Client: The target is an RNA polymerase sigma-70 region 2 domain-containing protein from Planctomycetota: MGQDQRTLDFLGLFVRHQQEIYAYILTLVPHVNDADDLFQDGMTVMWRKFDQFKPGTNFAAWGIQVIRYLILDYRRNLARSKRVLMEDSLFEALMDRIPTIQDELVARIEALRKCQARLDDRAKRILKMRYEHNTAIEEIASYLKVSRRHVYHILGQINAVLLRCMRRTLAEGSRPI

The starting minibinder, 65 residues long, is: EEEEEEEEEEEEEEDNQYNVIFIKPIIEEFEKFLAKATSENDKEALKTAIGNMQKRLAKYDGFFF

Modelled complex:
């Protein structure tokens, strides 16, 4: 029971922050297959070390600290095979700079979450099917009793609502007070 | 009969919305590093990384979230 709760807590945080972690890896590991492997290894290591994460602190920042060690080990292996292209000074500068850029994106993520919460229940279910459950478009069409083309139209309408809401939300947050 | 593009399309479905939000600003930062780079190895590495990230954005460009 406690381990099931620990797993649910971790997955909730990971799903919420995985895009920041993945983007960090992609910028430092240009081969997509290697980046995907490091991302999966990173999730495993973060899960194993989850007890070290202090609740209420920045999960993405903590996860990136875990990932940095995996990326440095990956680079060390490339250096042994003489496949390293990027100089150490540039690599270290990118490792430090990217998290600061990602901090600027926090407002966009918060706006997206607020705007998703305002969607009606039908729209929320469609987004859940599409992005959380990876439901095929044909299955979504069957569930809604519409054509595939109509599903894409519905998703487009949802995106338009979210984009408008996010732009409004971000404009309010950027006003000086 | 299975093409590599089909596998990439399935992977693309999971990445679209959040990768656009996070990857595009990082491409812009890499472009700033590229403008300052003096090493040919660094220039090549940066150009490769930018190109790979742009390919992922192009595949998801029709569905923004």
């Amino acid at each position: 029971m406690g381990q099931d709760q620990r797993t649910l807590d971790f997955l909730g945080l990971f799903v919420r922050h995985q895009q920041e972690i993945y983007a960090y890896i992609l910028t430092l590991v240009p081969h997509v297959n290697d980046a995907d492997d490091l991302f999966q290894d990173g999730m495993t290591v973060m899960w194993r070390k989850f007890d070290q994460f202090k609740p209420g602190t920045n999960f993405a920042a903590w996860g990136i600290q875990v990932i940095r060690y995996l990326i440095l080990d990956y680079r060390r292996n490339l250096a042994r095979s003489k496949r390293v292209l990027m100089e150490d000074s540039l690599f270290e500068a990118l490792m430090d700079r990217i998290p600061t850029i990602q901090d600027e994106l926090v407002a966009r993520i918060e706006a997206l979450r607020k705007c998703q919460a305002r969607l009606d229940d039908r729209a929320k279910r469609i987004l859940k099917m599409r992005y959380e459950h990876n439901t095929a478009i044909e299955e979504i069409a069957s569930y809604l009793k519409v054509s595939r083309r109509h599903v894409y139209h519905i998703l487009g309408q949802i995106n338009a609502v979210l984009l408008r809401c996010m732009r409004r939300t971000l404009a309010e947050g950027s006003r000086p007070i | 009969e299975e093409e590599e593009e089909e596998e990439e399309e399935e992977e693309e479905e999971e990445d679209n919305q959040y990768n656009v939000i996070f990857i595009k600003p990082i491409i812009e930062e890499f472009e700033k590093f590229l403008a300052k780079a003096t090493s040919e190895n660094d220039k090549e590495a940066l150009k490769t990384a930018i190109g790979n990230m742009q390919k992922r954005l192009a595949k998801y460009d029709g569905f923004f979230f």

What is the site like?

Consultant: It is mostly helical. The target offers nonpolar side chains, including L90, L94, I101, L105 and L162, alongside charged ones such as R97, R108 and E132. Every structure and outcome here is a prediction, with no binding measurements behind it.

Client: What does E13→D do in the binder's first helix?

Consultant: The starting design has no reliable placement on the target, so E13 has no contacts to describe. By the model, the variant is about as likely to bind. Shortening this acid leaves the placement unresolved, and the start remains the running best.

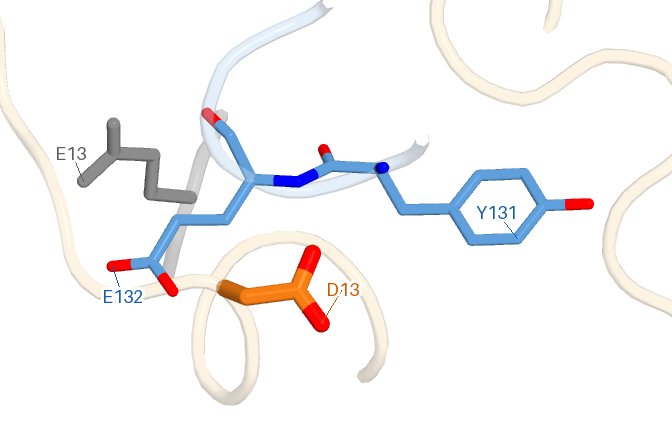
E13→D is shown near target Y131 and E132, with the old side chain gray, the new one orange and target residues blue. Only one of the repeated predictions is pictured each time, with dashes for its possible hydrogen bonds; a bond that most other predictions lack is treated as absent in the text.

Client: And E14→D, next door?

Consultant: E14 likewise has no definable partners. This variant is more likely to bind, by the model, and becomes the running best. The binder now takes a definite position, but D14 makes no consistent contact with the target, so contacts don't explain the gain.

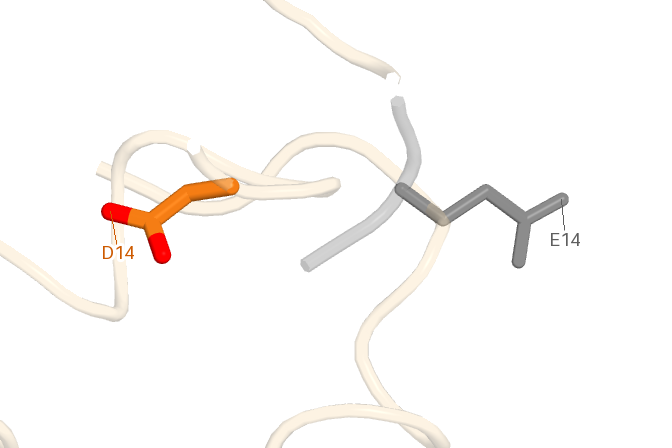
E14→D is shown with no target residue near enough to draw.

Client: What about I26→A/D42→F/R56→Q?

Consultant: I26 rests against target T27 and I101. In the second helix, D42 meets target E87 and L90, hydrogen-bonding to the E87 backbone despite their like charges. R56 lies against target L26 and V32.

The model makes this variant far less likely to bind, and it is dropped. It has no dependable placement. Losing nonpolar bulk or the hydrogen bond could be responsible, but the swaps can't be separated.

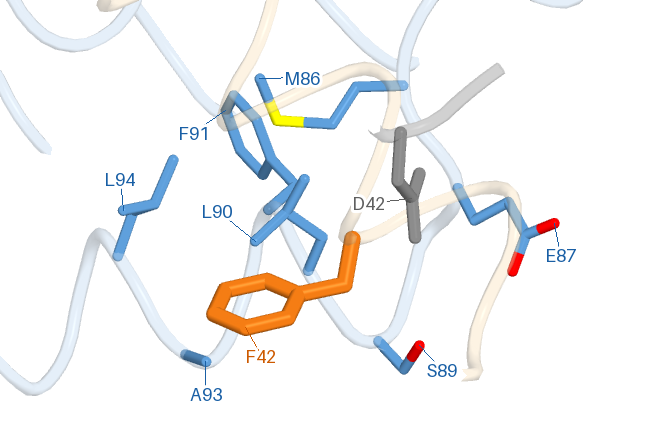
D42→F is shown with target residues including M86, E87 and L90.

Client: How does Y18→R/P25→L fare?

Consultant: Y18 has no regular partner, and P25 only grazes target R108. The pair is predicted to be more likely to bind and is carried forward.

The binder shifts. R18 forms a salt bridge with target E20 and meets L105 and I109, while L25 nestles against target I101, E104, L105 and R108. Binder E13, Q17 and N19 gain contacts, and R56 loses target L26. Replacing proline probably steadies the helix while adding nonpolar surface, though either swap could drive the gain.

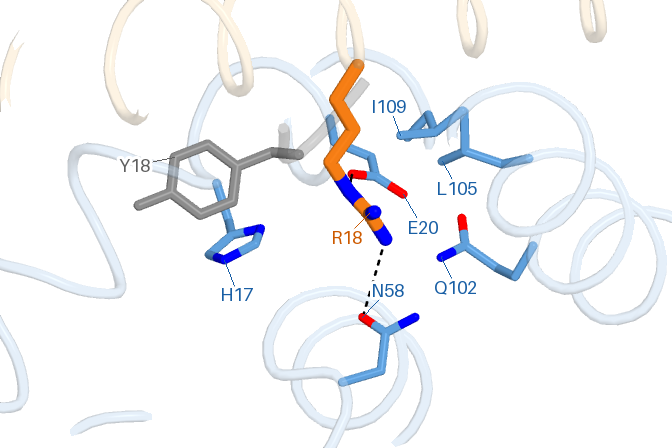
Y18→R is shown with target residues including E20, L105 and I109.

Client: What happens with Q17→K/G62→P?

Consultant: Q17 leans on target L112, and G62, in the binder's tail loop, brushes target R130 and Y131. The modelled chance of binding hardly moves, so the running best stands. K17 only skims target L112 and Q116, and P62 has no lasting contact. Binder D61 gains a salt bridge to target R130 as binder R18 loses its own, perhaps an even trade.

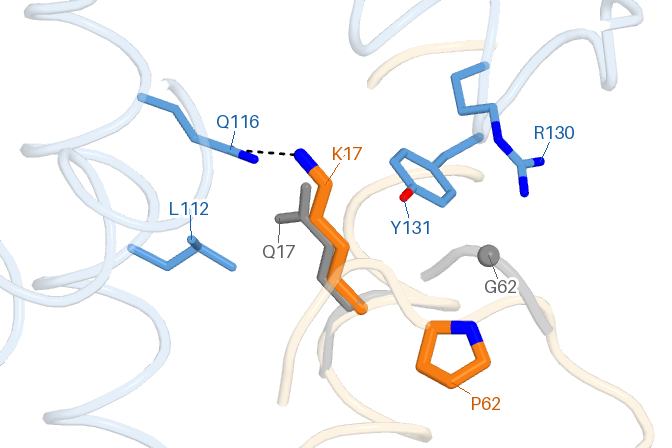
Q17→K/G62→P is shown with target L112, Q116, R130 and Y131.

Client: And F33→V/M53→L/F65→Q?

Consultant: F33 covers target L90, A93, L94 and R97. M53 meets target A23, L26 and T27, and F65 touches target L162. Binding is about equally likely in the model, and none is kept.

V33 just reaches target L90, L53 retains target A23 and L26, and Q65 disengages. New contacts from binder Q17, I26 and D61 may offset the losses.

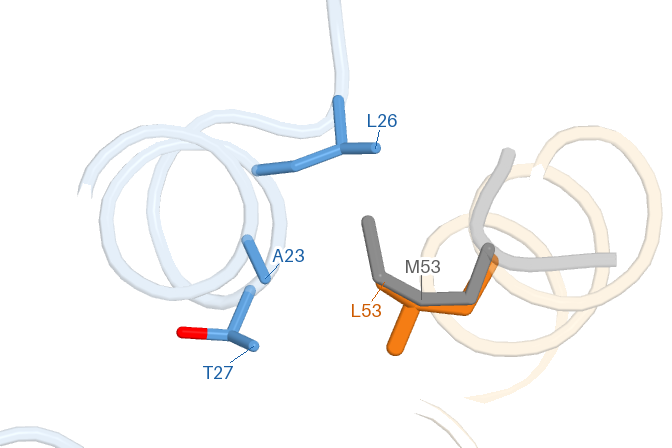
M53→L is shown beside target A23, L26 and T27.

Client: What does L25→I do?

Consultant: L25 sits against target I101, E104, L105 and R108. The prediction is essentially unchanged, so leucine stays. Isoleucine reaches the same residues, although binder E29 loses target I101. Either nonpolar shape seems to suit this spot.

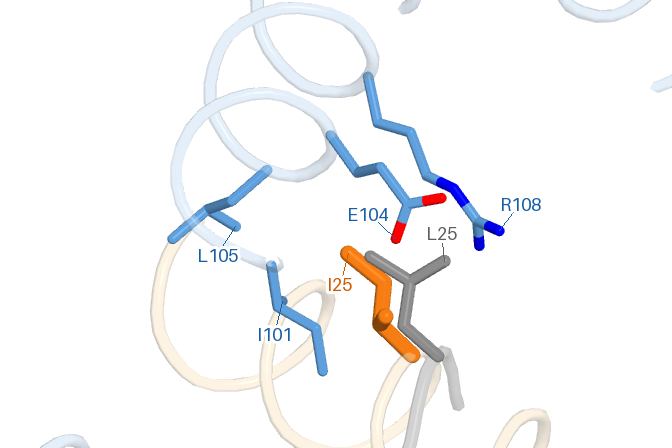
L25→I is shown with target I101, E104, L105 and R108.

Client: What about N19→F/F33→P/F63→D?

Consultant: N19 touches target Q19, F33 covers the target patch around L90 and L94, and F63 rests on target Y131. This variant is far less likely to bind, by the model, and is set aside. No trustworthy placement emerges. Proline lacks the backbone hydrogen a helix needs, making it a suspect, but the other swaps may contribute.

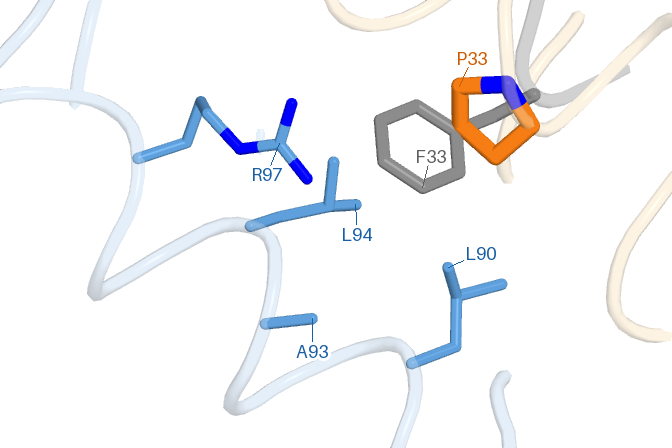
F33→P is shown with target L90, A93, L94 and R97.

Client: And G62→A alone?

Consultant: G62 lightly touches target R130 and Y131. The model finds binding neither more nor less likely, and glycine stays. A62 just brushes target Y131, and binder E10 comes near the like-charged target E132. Position 62 appears to contribute little.

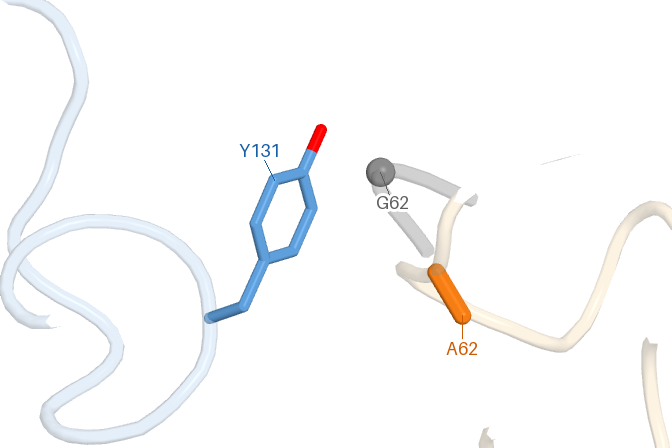
G62→A is shown beside target Y131.

Client: How does F22→I/L25→E turn out?

Consultant: F22 lies against target E20, A23, I101 and L105. L25 shares target I101 and L105 and also meets E104 and R108. Binding becomes much less likely in the model, so neither is kept.

The binder has no reliable position. Plausibly, glutamate is costly to bury against nonpolar residues and isoleucine cannot fill the ring's space, but neither effect is isolated.

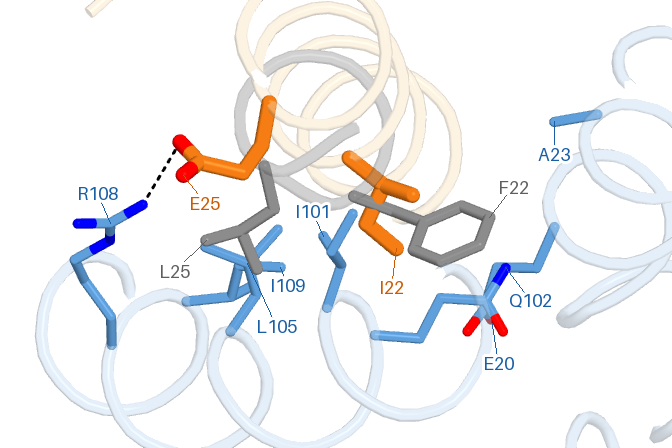
F22→I/L25→E is shown with target residues including A23, I101, L105 and R108.

Client: What about F33→L?

Consultant: F33 spans target L90, A93, L94 and R97. By the model, the variant is about as likely to bind as the running best, which stands. Leucine holds target L90 and L94, apparently enough nonpolar coverage. Elsewhere, binder A45 gains target L85, and binder I26 loses target T27.

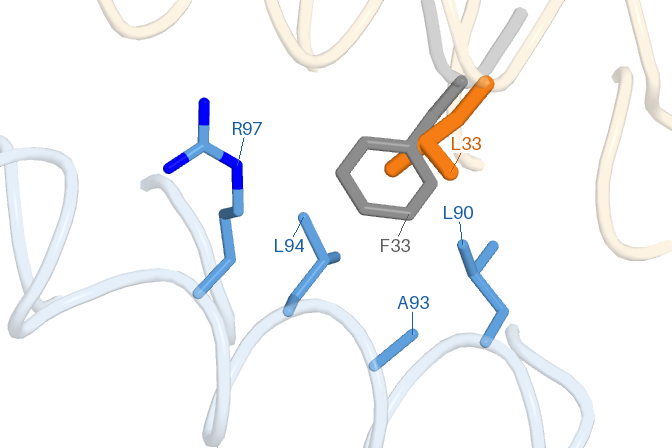
F33→L is shown against target L90, A93, L94 and R97.

Client: What comes of E13→R/D15→A/F63→K?

Consultant: E13 touches target Y131 and the like-charged E132. D15 has a salt bridge with target R16, and F63 rests on target Y131. The model rates this variant far more likely to bind, and it becomes the running best.

R13 forms a salt bridge with target E132. A15 gives up the old bridge and grazes target Q19. K63 lies along target R130 and hydrogen-bonds to N134. Binder F22 and I26 gain target I98, and I26 also gains I101, while some contacts with polar target residues lapse. Turning repulsion into attraction is a plausible reason, but the credit belongs to the swaps together.

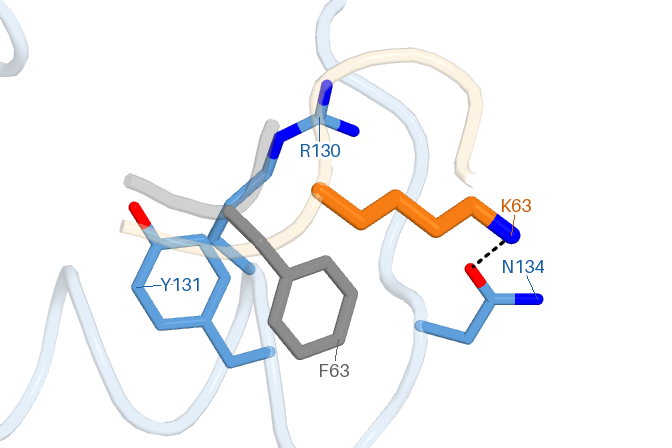
F63→K is shown with target R130, Y131 and N134.

Client: And N19→S/M53→L/R56→L?

Consultant: In this running best, N19 has no stable partner, M53 grazes target T27, and R56 is back against target L26. The variant is less likely to bind, by the model, and is dropped.

S19 brushes target Q19 and E20, L53 meets target A23 and L26, and L56 meets target Y22 and A23. Binder E9 nears target E132, a possible repulsion, but with packing also gained, the contacts give no clear explanation.

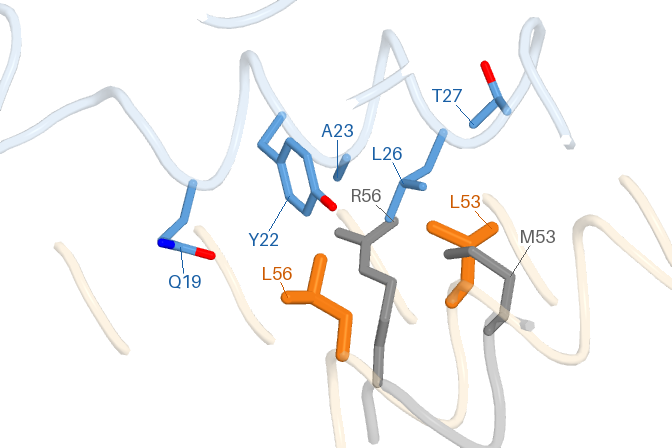
M53→L/R56→L is shown with target Q19, Y22, A23, L26 and T27.

Client: What does N19→G/F33→V/D61→E do?

Consultant: N19 is still unengaged, F33 covers target L90, A93 and L94, and D61 just reaches target R130. Predicted binding is far less likely, and the running best stands.

G19 skims target Q19, V33 skims target L90, and E61 holds nothing steadily. Binder R18 loses target L105, though other contacts appear. Glycine may loosen the helix while valine uncovers the patch. Valine was tolerated in an earlier combination, so it can't simply take the blame.

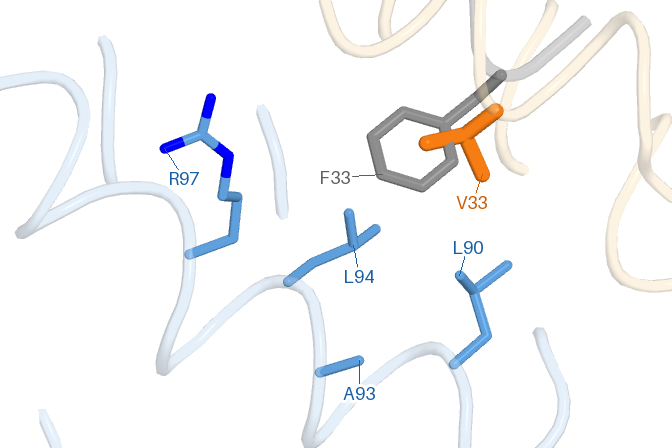
F33→V is shown with target L90, A93, L94 and R97.

Client: How about D61→E/F65→Q?

Consultant: D61 grazes target R130, while F65 now nests among target L112, N159, L162, L163 and M166. The model judges the variant less likely to bind, so both originals stay.

Neither new residue keeps a steady contact. Losing the ring from that largely nonpolar pocket is the probable cost, although E61 may share it. When F65→Q was tolerated earlier, the ring touched only target L162 and presumably had less to lose.

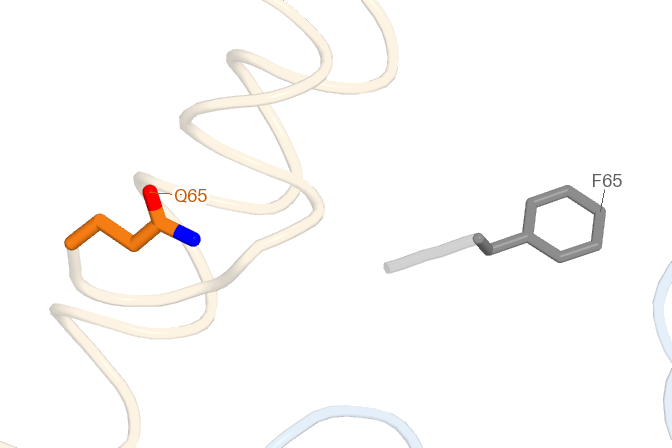
F65→Q is shown with no target residue within drawing distance.

Client: And N19→S/A45→Q?

Consultant: N19 lacks a regular contact, and A45 sits against target M86. Binding is less likely by the model, and the pair is discarded.

S19 grazes target Q19, and Q45 retains target M86. Despite some gains elsewhere, binder F22 and I26 lose target I98, I26 also loses I101, and binder E9 approaches the like-charged target E132. Poorer central packing may explain the result, with either swap as its source.

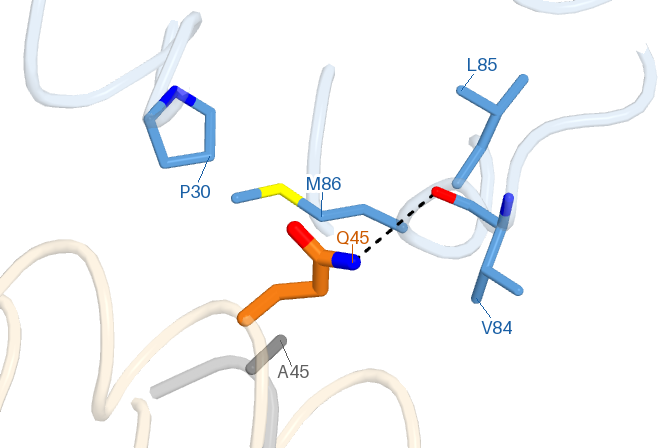
A45→Q is shown with target P30, V84, L85 and M86.

Client: What about N41→D/T48→Q/M53→L?

Consultant: N41 brushes target L85, T48 has no consistent partner, and M53 grazes target T27. The modelled likelihood of binding is much the same, so none is adopted. D41 settles against target L85, Q48 just reaches it, and L53 has no steady contact. Binder F33 regains target R97. These look like minor adjustments at the rim.

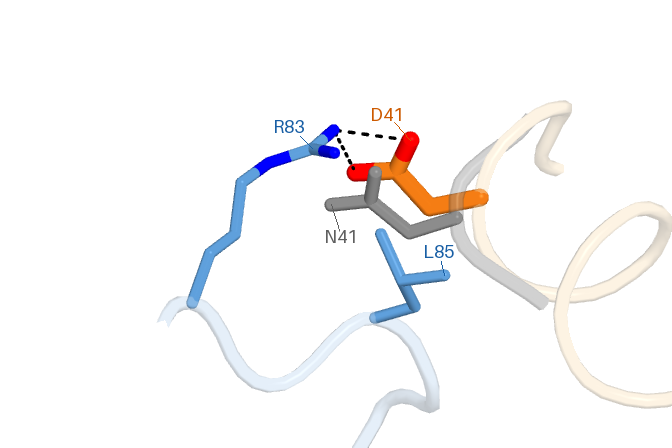
N41→D is shown beside target R83 and L85.

Client: Which design is best overall?

Consultant: The one carrying E13→R/E14→D/D15→A/Y18→R/P25→L/F63→K. By the model, it is far more likely to bind than the start, and its interface is predicted with confidence. Its sequence is: EEEEEEEEEEEERDANQRNVIFIKLIIEEFEKFLAKATSENDKEALKTAIGNMQKRLAKYDGKFF

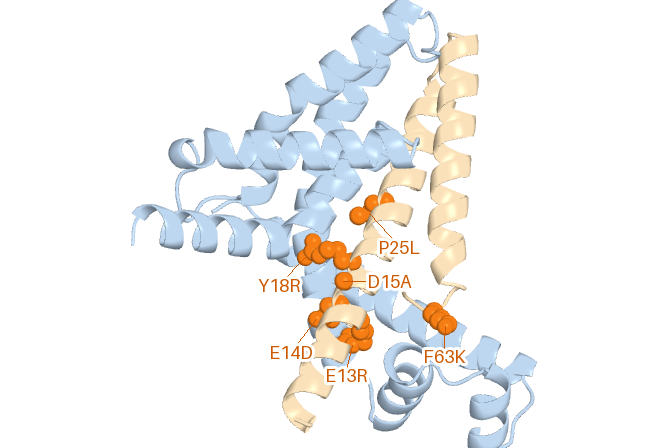
The whole complex is shown with the target pale blue, the binder pale orange and side chains that differ from the start as orange spheres.

Client: So what does this target want from a binder?

Consultant: The predictions favor a nonpolar face on the first helix. Binder I21, F22, L25 and I26 together cover target I98, I101 and L105, while binder F30 and F33 extend the face to target L94 and L90. Isoleucine serves about equally at 25, as does leucine at 33. Binder R18 lies on target L105 and I109, without its earlier salt bridge. The second helix adds D42, A45 and L46 near target M86, E87 and L90, plus R56 on target L26. In the tail, F65 fills the target pocket around L162.

Around that face, they favor complementary polar groups: binder R13 with target E132, binder E29 with target R97, and binder K63 with target N134.

They disfavor combinations that put proline or glycine into the first helix, shrink or charge its nonpolar center, or remove the nested ring at 65. Every variant replacing binder N19 also fares worse, despite its sparse contacts. Each of these warnings comes from grouped swaps, so none is pinned to a single residue.